# Fitting a Helical Binder to a Greasy, Glycine-Lined Face of VAC14

How can a small helical protein hold on to a surface made mostly of oily side chains, with bare glycine backbone in places and a few charged or polar residues at the edges? That is the problem posed by this stretch of the Protein VAC14 homolog, a scaffold protein of the complex that makes the lipid PI(3,5)P2. Oily residues reward close packing, glycines leave little room for bulk, and the polar edge wants matching partners. All the structures and binding effects below are computed predictions; none has been measured.

Target sequence: MQIKHVIQTLSQEFALSQHPHSRKGGLIGLAACSIALGKDSGLYLKELIEPVLTCFNDADSRLRYYACEALYNIVKVARGAVLPHFNVLFDGLSKLAADPDPNVKSGSELLDRLLKVFVLGLRLYF

Starting binder: NDDEKLFKKFLEAIKVIKKIAKKNGKKDKELFVKLLTKAFESAKKGFKLKNREEFVKEFLKAFE

Backbone model:
């Protein structure tokens, strides 16, 4: 089974499922897929991040949190390869930063710091 | 149909992910196993499975 097919399955049949437990499983699965790919994850970033970003709009705050956590892992692995996706990632982050759930907000702060390191070159700031 | 067929796809996806991770020399085994176990358990709850124990056994084999 090719990795592209795996990502498509986890995305379309799980992360975007109407069943909350399937959505959680898919989100975690996509993060695990990114971790397994390592530096090769950059080749599949669009497919990895799109379903996760869709889940940022989930009515269930727990699913929004799992989506934030999944995206954190995907960005951490991909590092600077996220640059072409900055606009969609930042738009998603802005939504989570305004989220009424404190766990989602807290997760968004961690994601914000990570994204700034890779996109804005903030590591020179350290 | 349907739930079991779909869940088999999930299990095959996990097997592919594990194989790729091993090929790429991922040393963070504990975190990776924890993530895949969480993904499996969550997906399992999302489906009505008659042969639940069989799928659990097959999942555990994927980590050996």
């Amino acid at each position: 089974m090719q990795i592209k097919h795996v990502i498509q399955t986890l995305s379309q049949e799980f992360a975007l499922s109407q069943h909350p437990h399937s959505r959680k499983g898919g989100l975690i699965g996509l993060a695990a897929c990114s971790i397994a790919l390592g530096k090769d994850s950059g080749l599949y970033l669009k497919e990895l991040i799109e379903p996760v970003l869709t889940c940022f709009n989930d009515a269930d705050s727990r699913l929004r949190y799992y989506a934030c956590e999944a995206l954190y892992n995907i960005v951490k692995v991909a590092r600077g390869a996220v640059l072409p996706h900055f606009n969609v990632l930042f738009d998603g982050l802005s939504k989570l930063a305004a989220d009424p759930d404190p766990n989602v907000k807290s997760g968004s702060e961690l994601l914000d710091r990570l994204l700034k390191v890779f996109v804005l070159g903030l590591r020179l700031y350290f | 149909n349907d739930d079991e067929k779909l869940f088999k796809k999930f299990l095959e996806a996990i097997k592919v992910i594990k194989k790729i991770a091993k090929k790429n020399g991922k040393k963070d085994k504990e975190l990776f196993v924890k993530l895949l176990t969480k993904a499996f358990e969550s997906a399992k709850k999302g489906f009505k499975l008659k042969n639940r124990e069989e799928f659990v056994k097959e999942f555990l084999k994927a980590f050996e």

The target's V6, L10 and F14 form one oily patch, and I28, A32, I35 and A36 another. G25 and G29 expose backbone, while E13, H21, S22 and K24 supply polarity. The binder meets this face with helix 1 (L6 to N24) and helix 2 (from about E30 to K45). Each step alters the best design so far, which changes only when a step says so.

## Step 1: K9I

Binder K9, on helix 1, forms a salt bridge with target E13. What happens when the substitution K9I puts an oily side chain there?

Prediction: K9I is predicted to bind far worse, and the starting design stays in place. The model no longer settles on a reliable placement, so there are no new contacts to read. The likely reason is charge: isoleucine cannot pair with the acidic E13.

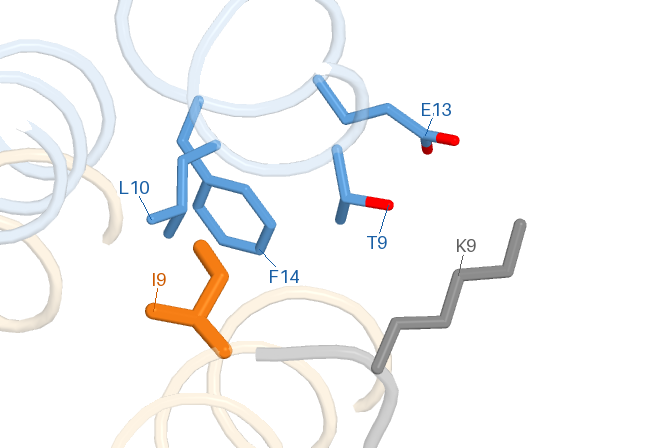
K9I laid onto the earlier design's pose, with the old side chain in gray, the new one in orange and target residues T9, L10, E13 and F14 in blue. Only one of the repeated predictions is pictured each time, with dashes for its possible hydrogen bonds; the text follows the consensus of the predictions, so the two can differ.

## Step 2: F10A

Binder F10, one residue further along helix 1, packs against target L10, F14 and G25. Can the substitution F10A, which keeps only a small methyl group, hold this spot?

Prediction: The modelled interaction gets much weaker, and the best design so far is unchanged. Again no dependable arrangement emerges. Alanine is probably too small to fill the space that the phenylalanine ring occupied between oily neighbors.

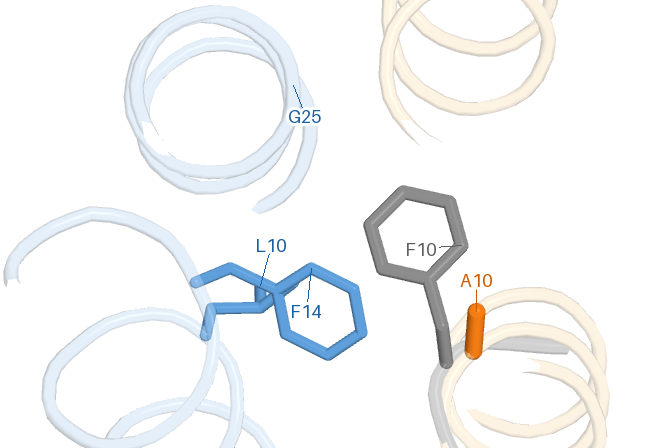
F10A, shown with target residues L10, F14 and G25.

## Step 3: K18A and F47Q

Binder K18, on helix 1, has no steady target contact. F47, in the loop after helix 2, packs on target F14. What do the substitutions K18A and F47Q do together?

Prediction: The pair is predicted to improve binding, and it becomes the best design so far. Yet neither A18 nor Q47 has a steady contact, and three contacts disappear elsewhere: L6 with E13, and both I17 and F32 with A32. The contacts do not explain the gain, and the two substitutions cannot be separated.

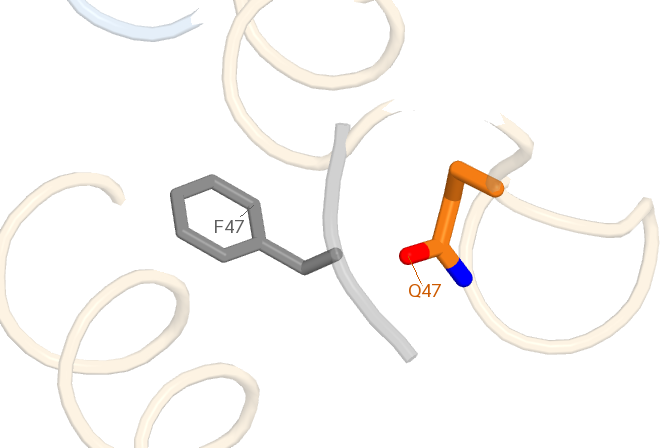
F47Q, with the old binder laid onto the new pose; no target residue is close enough to be drawn.

## Step 4: F10M and F32W

Binder F10 now packs on target L10 and F14. F32, on helix 2, packs on I35 and A36. Can methionine replace the first ring, and the larger tryptophan the second?

Prediction: Binding is predicted to stay about the same, so the best design so far is kept. M10 holds both L10 and F14, while W32 keeps its partners and adds A32. K9 gains T9 and I17 gains A32, but L36 loses A32 and A39 loses G25. Methionine is probably long and oily enough to stand in for phenylalanine here.

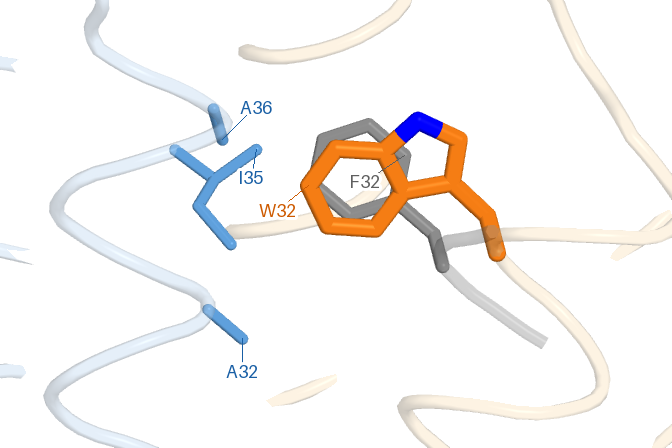
F32W, shown with target residues A32, I35 and A36.

## Step 5: F10L and I17L

Binder F10 still packs on target L10 and F14, and I17, also on helix 1, packs on V6 and C33. Does leucine serve at both places?

Prediction: The double substitution is predicted to bind worse and is not carried forward. L17 keeps V6 and C33, but L10 of the binder reaches only target F14. A13 also loses target L10, while K9 gains T9. Leucine's smaller side chain may fill less of the space at position 10, though the pair leaves the blame unsettled.

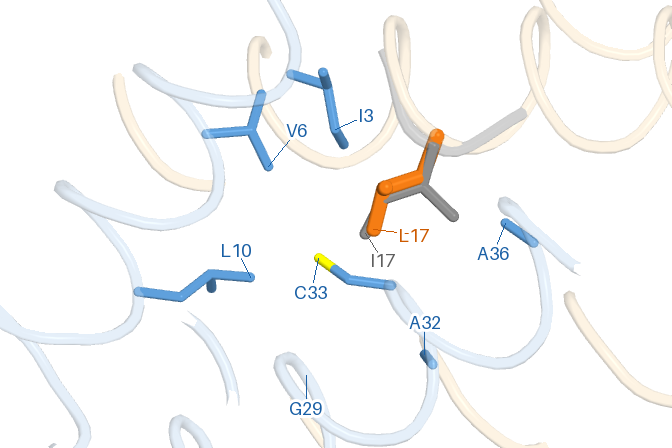
I17L, shown with target residues I3, V6, L10, G29, A32, C33 and A36.

## Step 6: I20H and F32L

Binder I20, on helix 1, packs on target I3, A36 and L37; F32 packs on I35 and A36. What follows from making position 20 polar and position 32 smaller?

Prediction: The modelled interaction gets weaker, and the best design so far stands. H20 keeps only L37, whereas L32 holds its partners and gains A32. V16 exchanges Q2 for M1. Histidine's polarity probably suits these oily neighbors poorly, but the share owed to F32L is unknown.

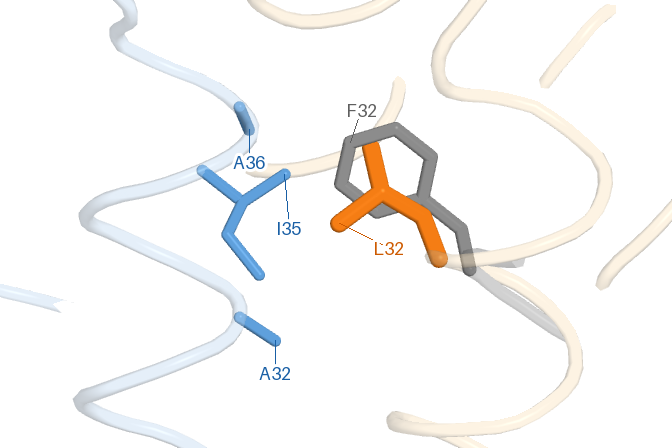
F32L, shown with target residues A32, I35 and A36.

## Step 7: L35F and A43K

On helix 2, binder L35 packs on target I28 and A32, and A43 packs on F14. Do a larger ring at 35 and a charged chain at 43 help?

Prediction: Together they are predicted to impair binding, so neither is kept. F35 touches more of the target, adding A31, I35 and N73, but K43 has no steady contact. F32 trades I35 for A32 and F40 gains I28, while K38 loses I28 and A39 loses G25. A charged lysine is likely a poor partner for F14; whether F35 also does harm cannot be told.

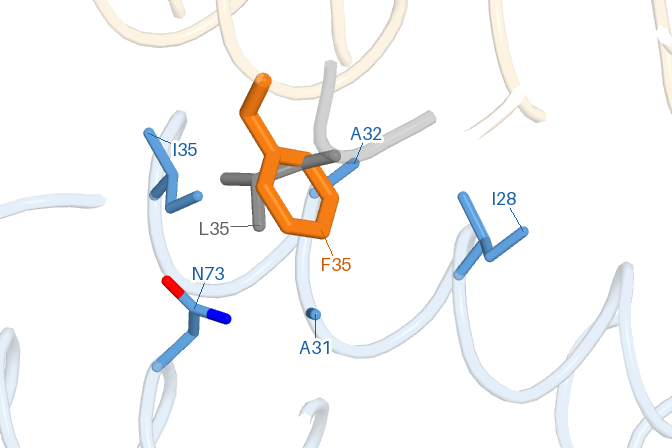
L35F, with the old binder laid onto the new pose and target residues I28, A31, A32, I35 and N73.

## Step 8: L36F

Binder L36, on helix 2, packs on target A32. Is a phenylalanine ring a better partner for that small residue?

Prediction: L36F alone is predicted to bind worse, and leucine stays. F36 still packs on A32, so the contacts do not show why. The ring's extra bulk may fit less comfortably.

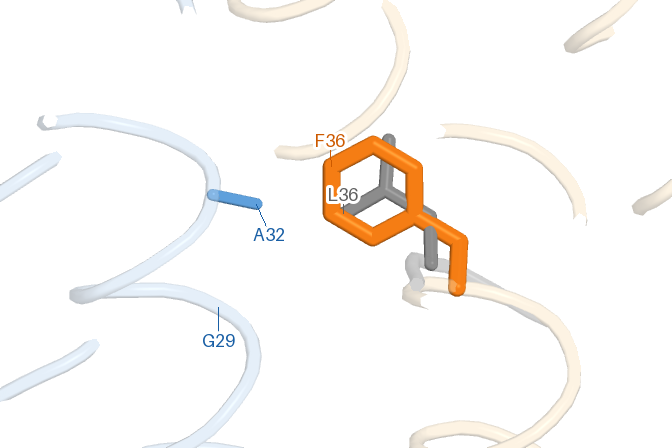
L36F, shown with target residues G29 and A32.

## Step 9: V16Y and L36H

Binder V16, on helix 1, packs on target Q2 and V6, and L36 packs on A32. What if the first becomes tyrosine and the second histidine?

Prediction: This pair also weakens the modelled interaction, and the best design so far remains. Y16 gains contacts with M1 and I3 and hydrogen-bonds through its side chain to the backbone of M1, while H36 has no steady contact. The loss may reflect a polar group replacing an oily one beside A32, though Y16 is not cleared.

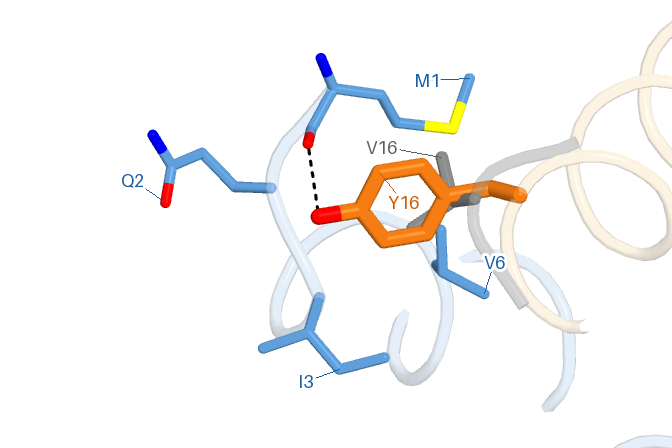
V16Y, shown with target residues M1, Q2, I3 and V6.

## Step 10: K9Y and L35F

Binder K9 has its salt bridge with target E13, and L35 packs on I28 and A32. Can two aromatic residues take over?

Prediction: Binding is predicted to be far worse, so both substitutions are dropped. The model gives no trustworthy placement. Tyrosine lacks lysine's positive charge, which matches the K9I result, but L35F came along too and may contribute.

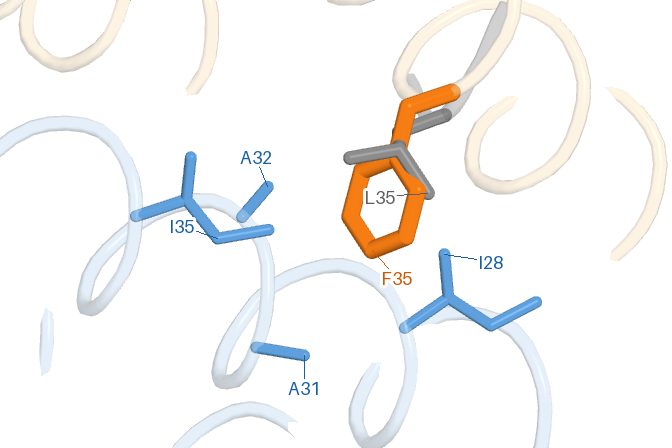
L35F, shown with target residues I28, A31, A32 and I35.

## Step 11: I17F and A39Q

Binder I17 packs on target V6 and C33. A39, on helix 2, packs on G25 and I28. Is there room for a ring at 17 and a longer polar chain at 39?

Prediction: The modelled interaction gets much weaker, and the best design so far is unchanged. No reliable pose is left to inspect. Both new side chains are larger, so crowding is a reasonable suspicion, but the pair does not show where.

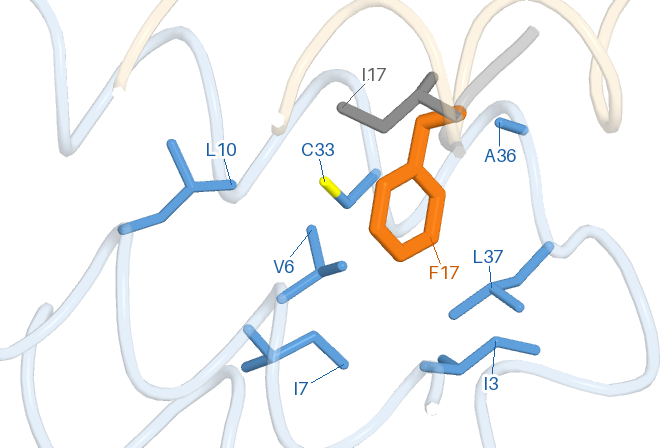
I17F, shown with target residues I3, V6, I7, L10, C33, A36 and L37.

## Step 12: V16P and L36Y

Binder V16 packs on target Q2 and V6, and L36 on A32. What happens with proline inside helix 1 and tyrosine on helix 2?

Prediction: The pair is predicted to impair binding severely and is set aside. The complex has no confident arrangement. Proline tends to disrupt the middle of a helix, which is the likelier problem, although L36Y is not excluded.

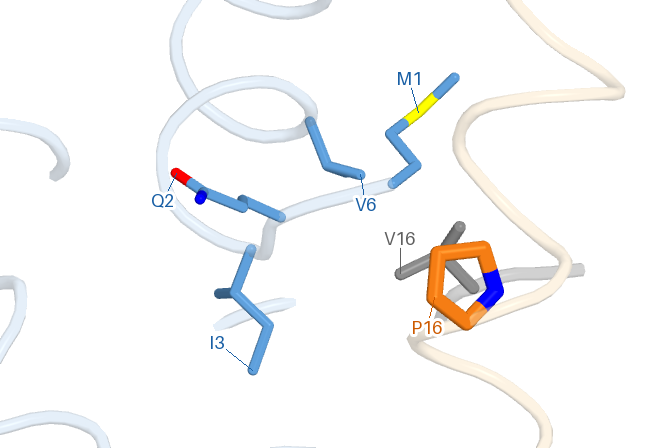
V16P, shown with target residues M1, Q2, I3 and V6.

## Step 13: V16L

Binder V16 sits against target Q2 and V6. Does one more carbon, in the substitution V16L, change anything?

Prediction: Hardly: V16L is predicted to bind about as well, and the best design so far keeps valine. L16 still packs on V6 but no longer on Q2. Both side chains are oily, which probably is what V6 needs.

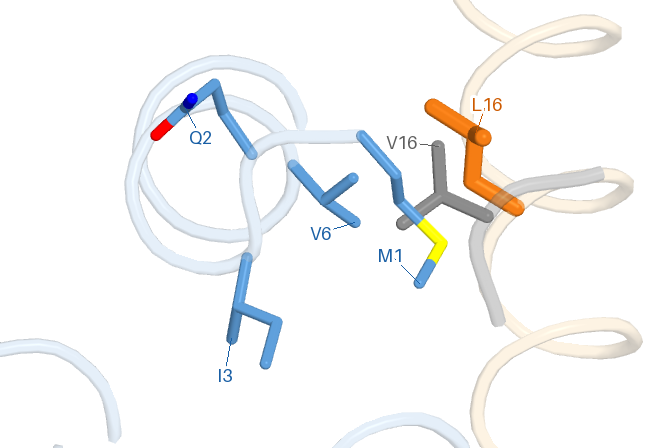
V16L, shown with target residues M1, Q2, I3 and V6.

## Step 14: A43M

Binder A43 packs on target F14. Does the longer, oily methionine do more?

Prediction: The modelled interaction is about equally strong, so alanine is retained. M43 keeps F14 and adds S22, and the side chain of S42 gains a hydrogen bond to the backbone of H21. These extra contacts bring no clear predicted benefit.

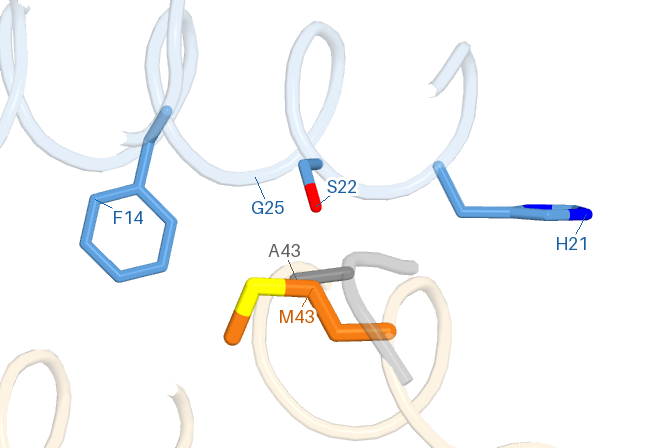
A43M, shown with target residues F14, H21, S22 and G25.

## Step 15: L6F and K26F

Binder L6, near the start of helix 1, packs on target F14. K26, in the loop between the helices, only grazes I35, A36 and G38. What do two phenylalanines do?

Prediction: They are predicted to bind worse, and the best design so far stays. F6 holds F14 and adds S22, and F26 packs on I35. However, L36 loses A32 and A39 loses G25. The new rings may shift helix 2 slightly, but neither can be singled out.

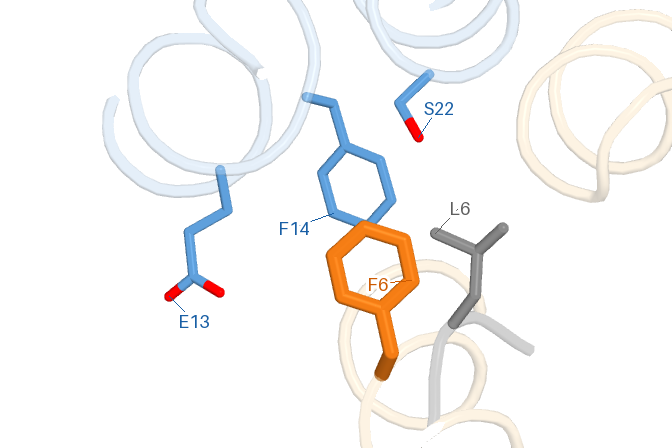
L6F, shown with target residues E13, F14 and S22.

## Step 16: L6Q and A39M

Binder L6 packs on target F14, and A39 on G25 and I28. Can a polar chain at 6 and a long oily one at 39 do the same work?

Prediction: Binding is predicted to be far worse, and neither change is kept. Q6 still packs on F14 and gains hydrogen bonds to S22 and to the backbone of E13. M39, though, has only marginal contact with G25 and I28. L36, K38 and A43 lose A32, I28 and F14 respectively, while F32 gains A32. Methionine may be too bulky beside glycine, but L6Q could share the blame.

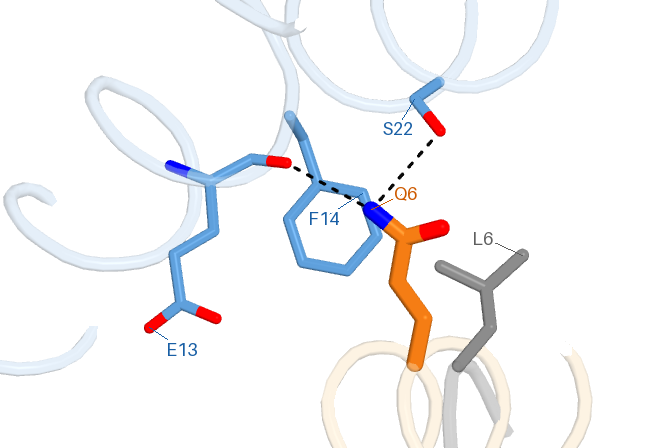
L6Q, shown with target residues E13, F14 and S22.

## Step 17: A39S

Binder A39 packs on target G25 and I28. What does the substitution A39S, adding a single hydroxyl group, do here?

Prediction: A39S is predicted to improve binding by a large margin and becomes the best design so far. The side chain of S39 hydrogen-bonds to the backbone of G25 and G29 while still packing on I28. L6 regains E13, and the side chain of S42 hydrogen-bonds to the backbone of H21 and G25. Serine is probably favored for being both small and polar beside exposed backbone.

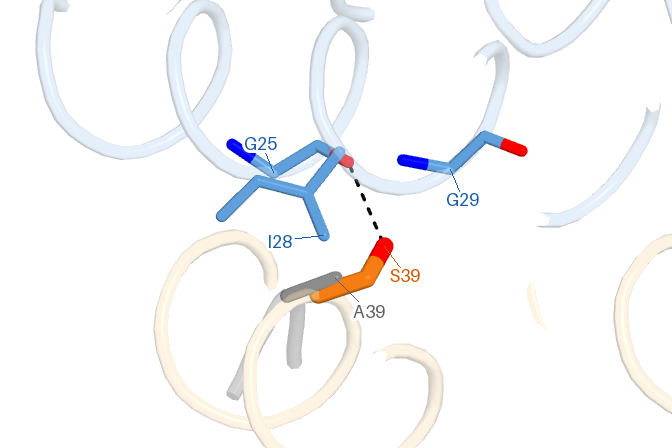
A39S, shown with target residues G25, I28 and G29.

## Step 18: A13R and F32W

Binder A13, on helix 1, packs on target V6 and L10; F32 now packs on A32 and A36. What do a long charged chain and a larger ring bring?

Prediction: The modelled interaction gets far weaker, and the design with S39 stands. R13 keeps V6, swaps L10 for T9 and hydrogen-bonds to T9; W32 adds I35. But L35 loses I28, L36 loses A32 and S42 loses its bond to H21. Arginine's bulk and charge probably suit this oily spot badly, though F32W is not ruled out.

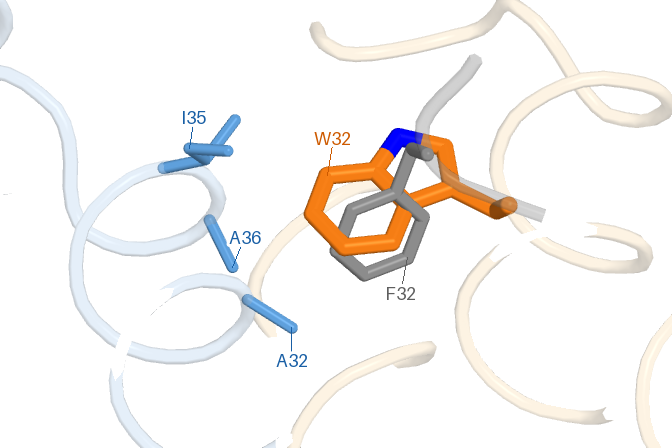
F32W, shown with target residues A32, I35 and A36.

## Step 19: E30P and A43V

Binder E30, near the start of helix 2, has no steady target contact, and A43 packs on target F14. What do proline at 30 and valine at 43 do?

Prediction: The pair is predicted to bind better and is carried forward. P30 touches nothing steadily, V43 keeps F14 and adds G25, and neighboring L31 gains I35. Valine's larger oily surface may help, but the effect of E30P is not isolated.

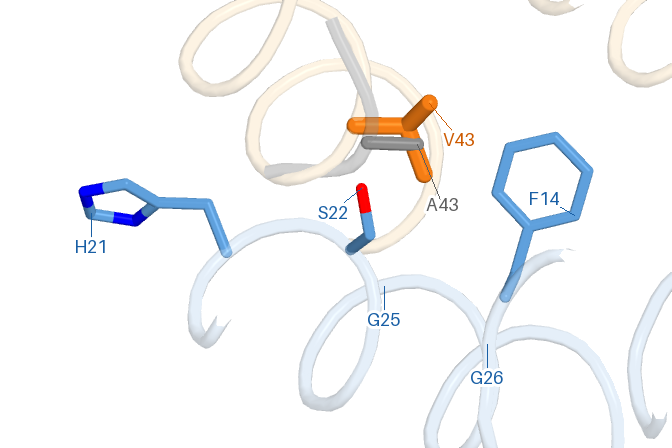
A43V, shown with target residues F14, H21, S22, G25 and G26.

## The Resulting Design

The last design carried forward is the overall best, with K18A, E30P, A39S, A43V and F47Q. It is predicted to bind far better than the starting design. In its modelled complex, Q47 now hydrogen-bonds to target S22.

Final binder: NDDEKLFKKFLEAIKVIAKIAKKNGKKDKPLFVKLLTKSFESVKKGQKLKNREEFVKEFLKAFE

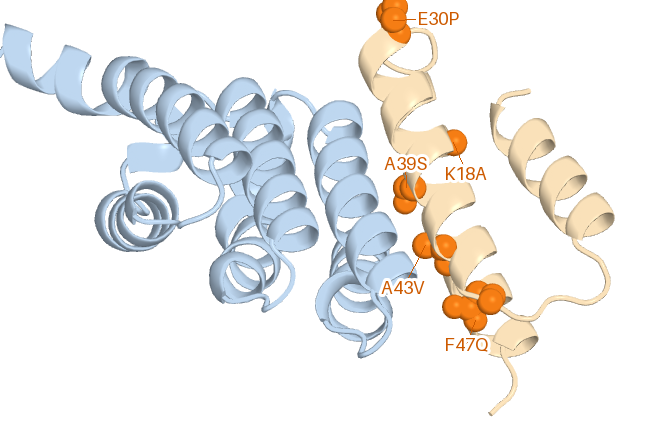
The whole final complex, with the target in pale blue, the binder in pale orange and the side chains that differ from the start as orange spheres.

## What This Target Wants from a Binder

On helix 1, the predictions favor a positive charge at 9 to meet E13: K9I alone was severely damaging. Position 10 needs a large oily side chain against L10 and F14; alanine fails, and methionine seems tolerable. Position 16 accepts valine or leucine. Isoleucine at 17 and 20 and the small A13 fit their oily surroundings, but their replacements were tested only in pairs.

On helix 2, the clearest lesson is serine at 39, small enough to sit by G25 and I28 and able to bond to exposed backbone. Larger residues there appeared only in failing pairs. Leucine is favored at 36, where phenylalanine alone was worse. Position 43 tolerates modest oily side chains, and valine was part of an improving pair; lysine was part of a losing one. L6, F32 and L35 also contribute packing, but no substitution there was judged alone. N24 and S42 make hydrogen bonds to target backbone and were never varied.

The predictions favor avoiding the loss of charge opposite E13, extra bulk near the glycines, polar groups facing the oily patches and proline within helix 1. They also warn against counting contacts: several substitutions gained some without any predicted benefit.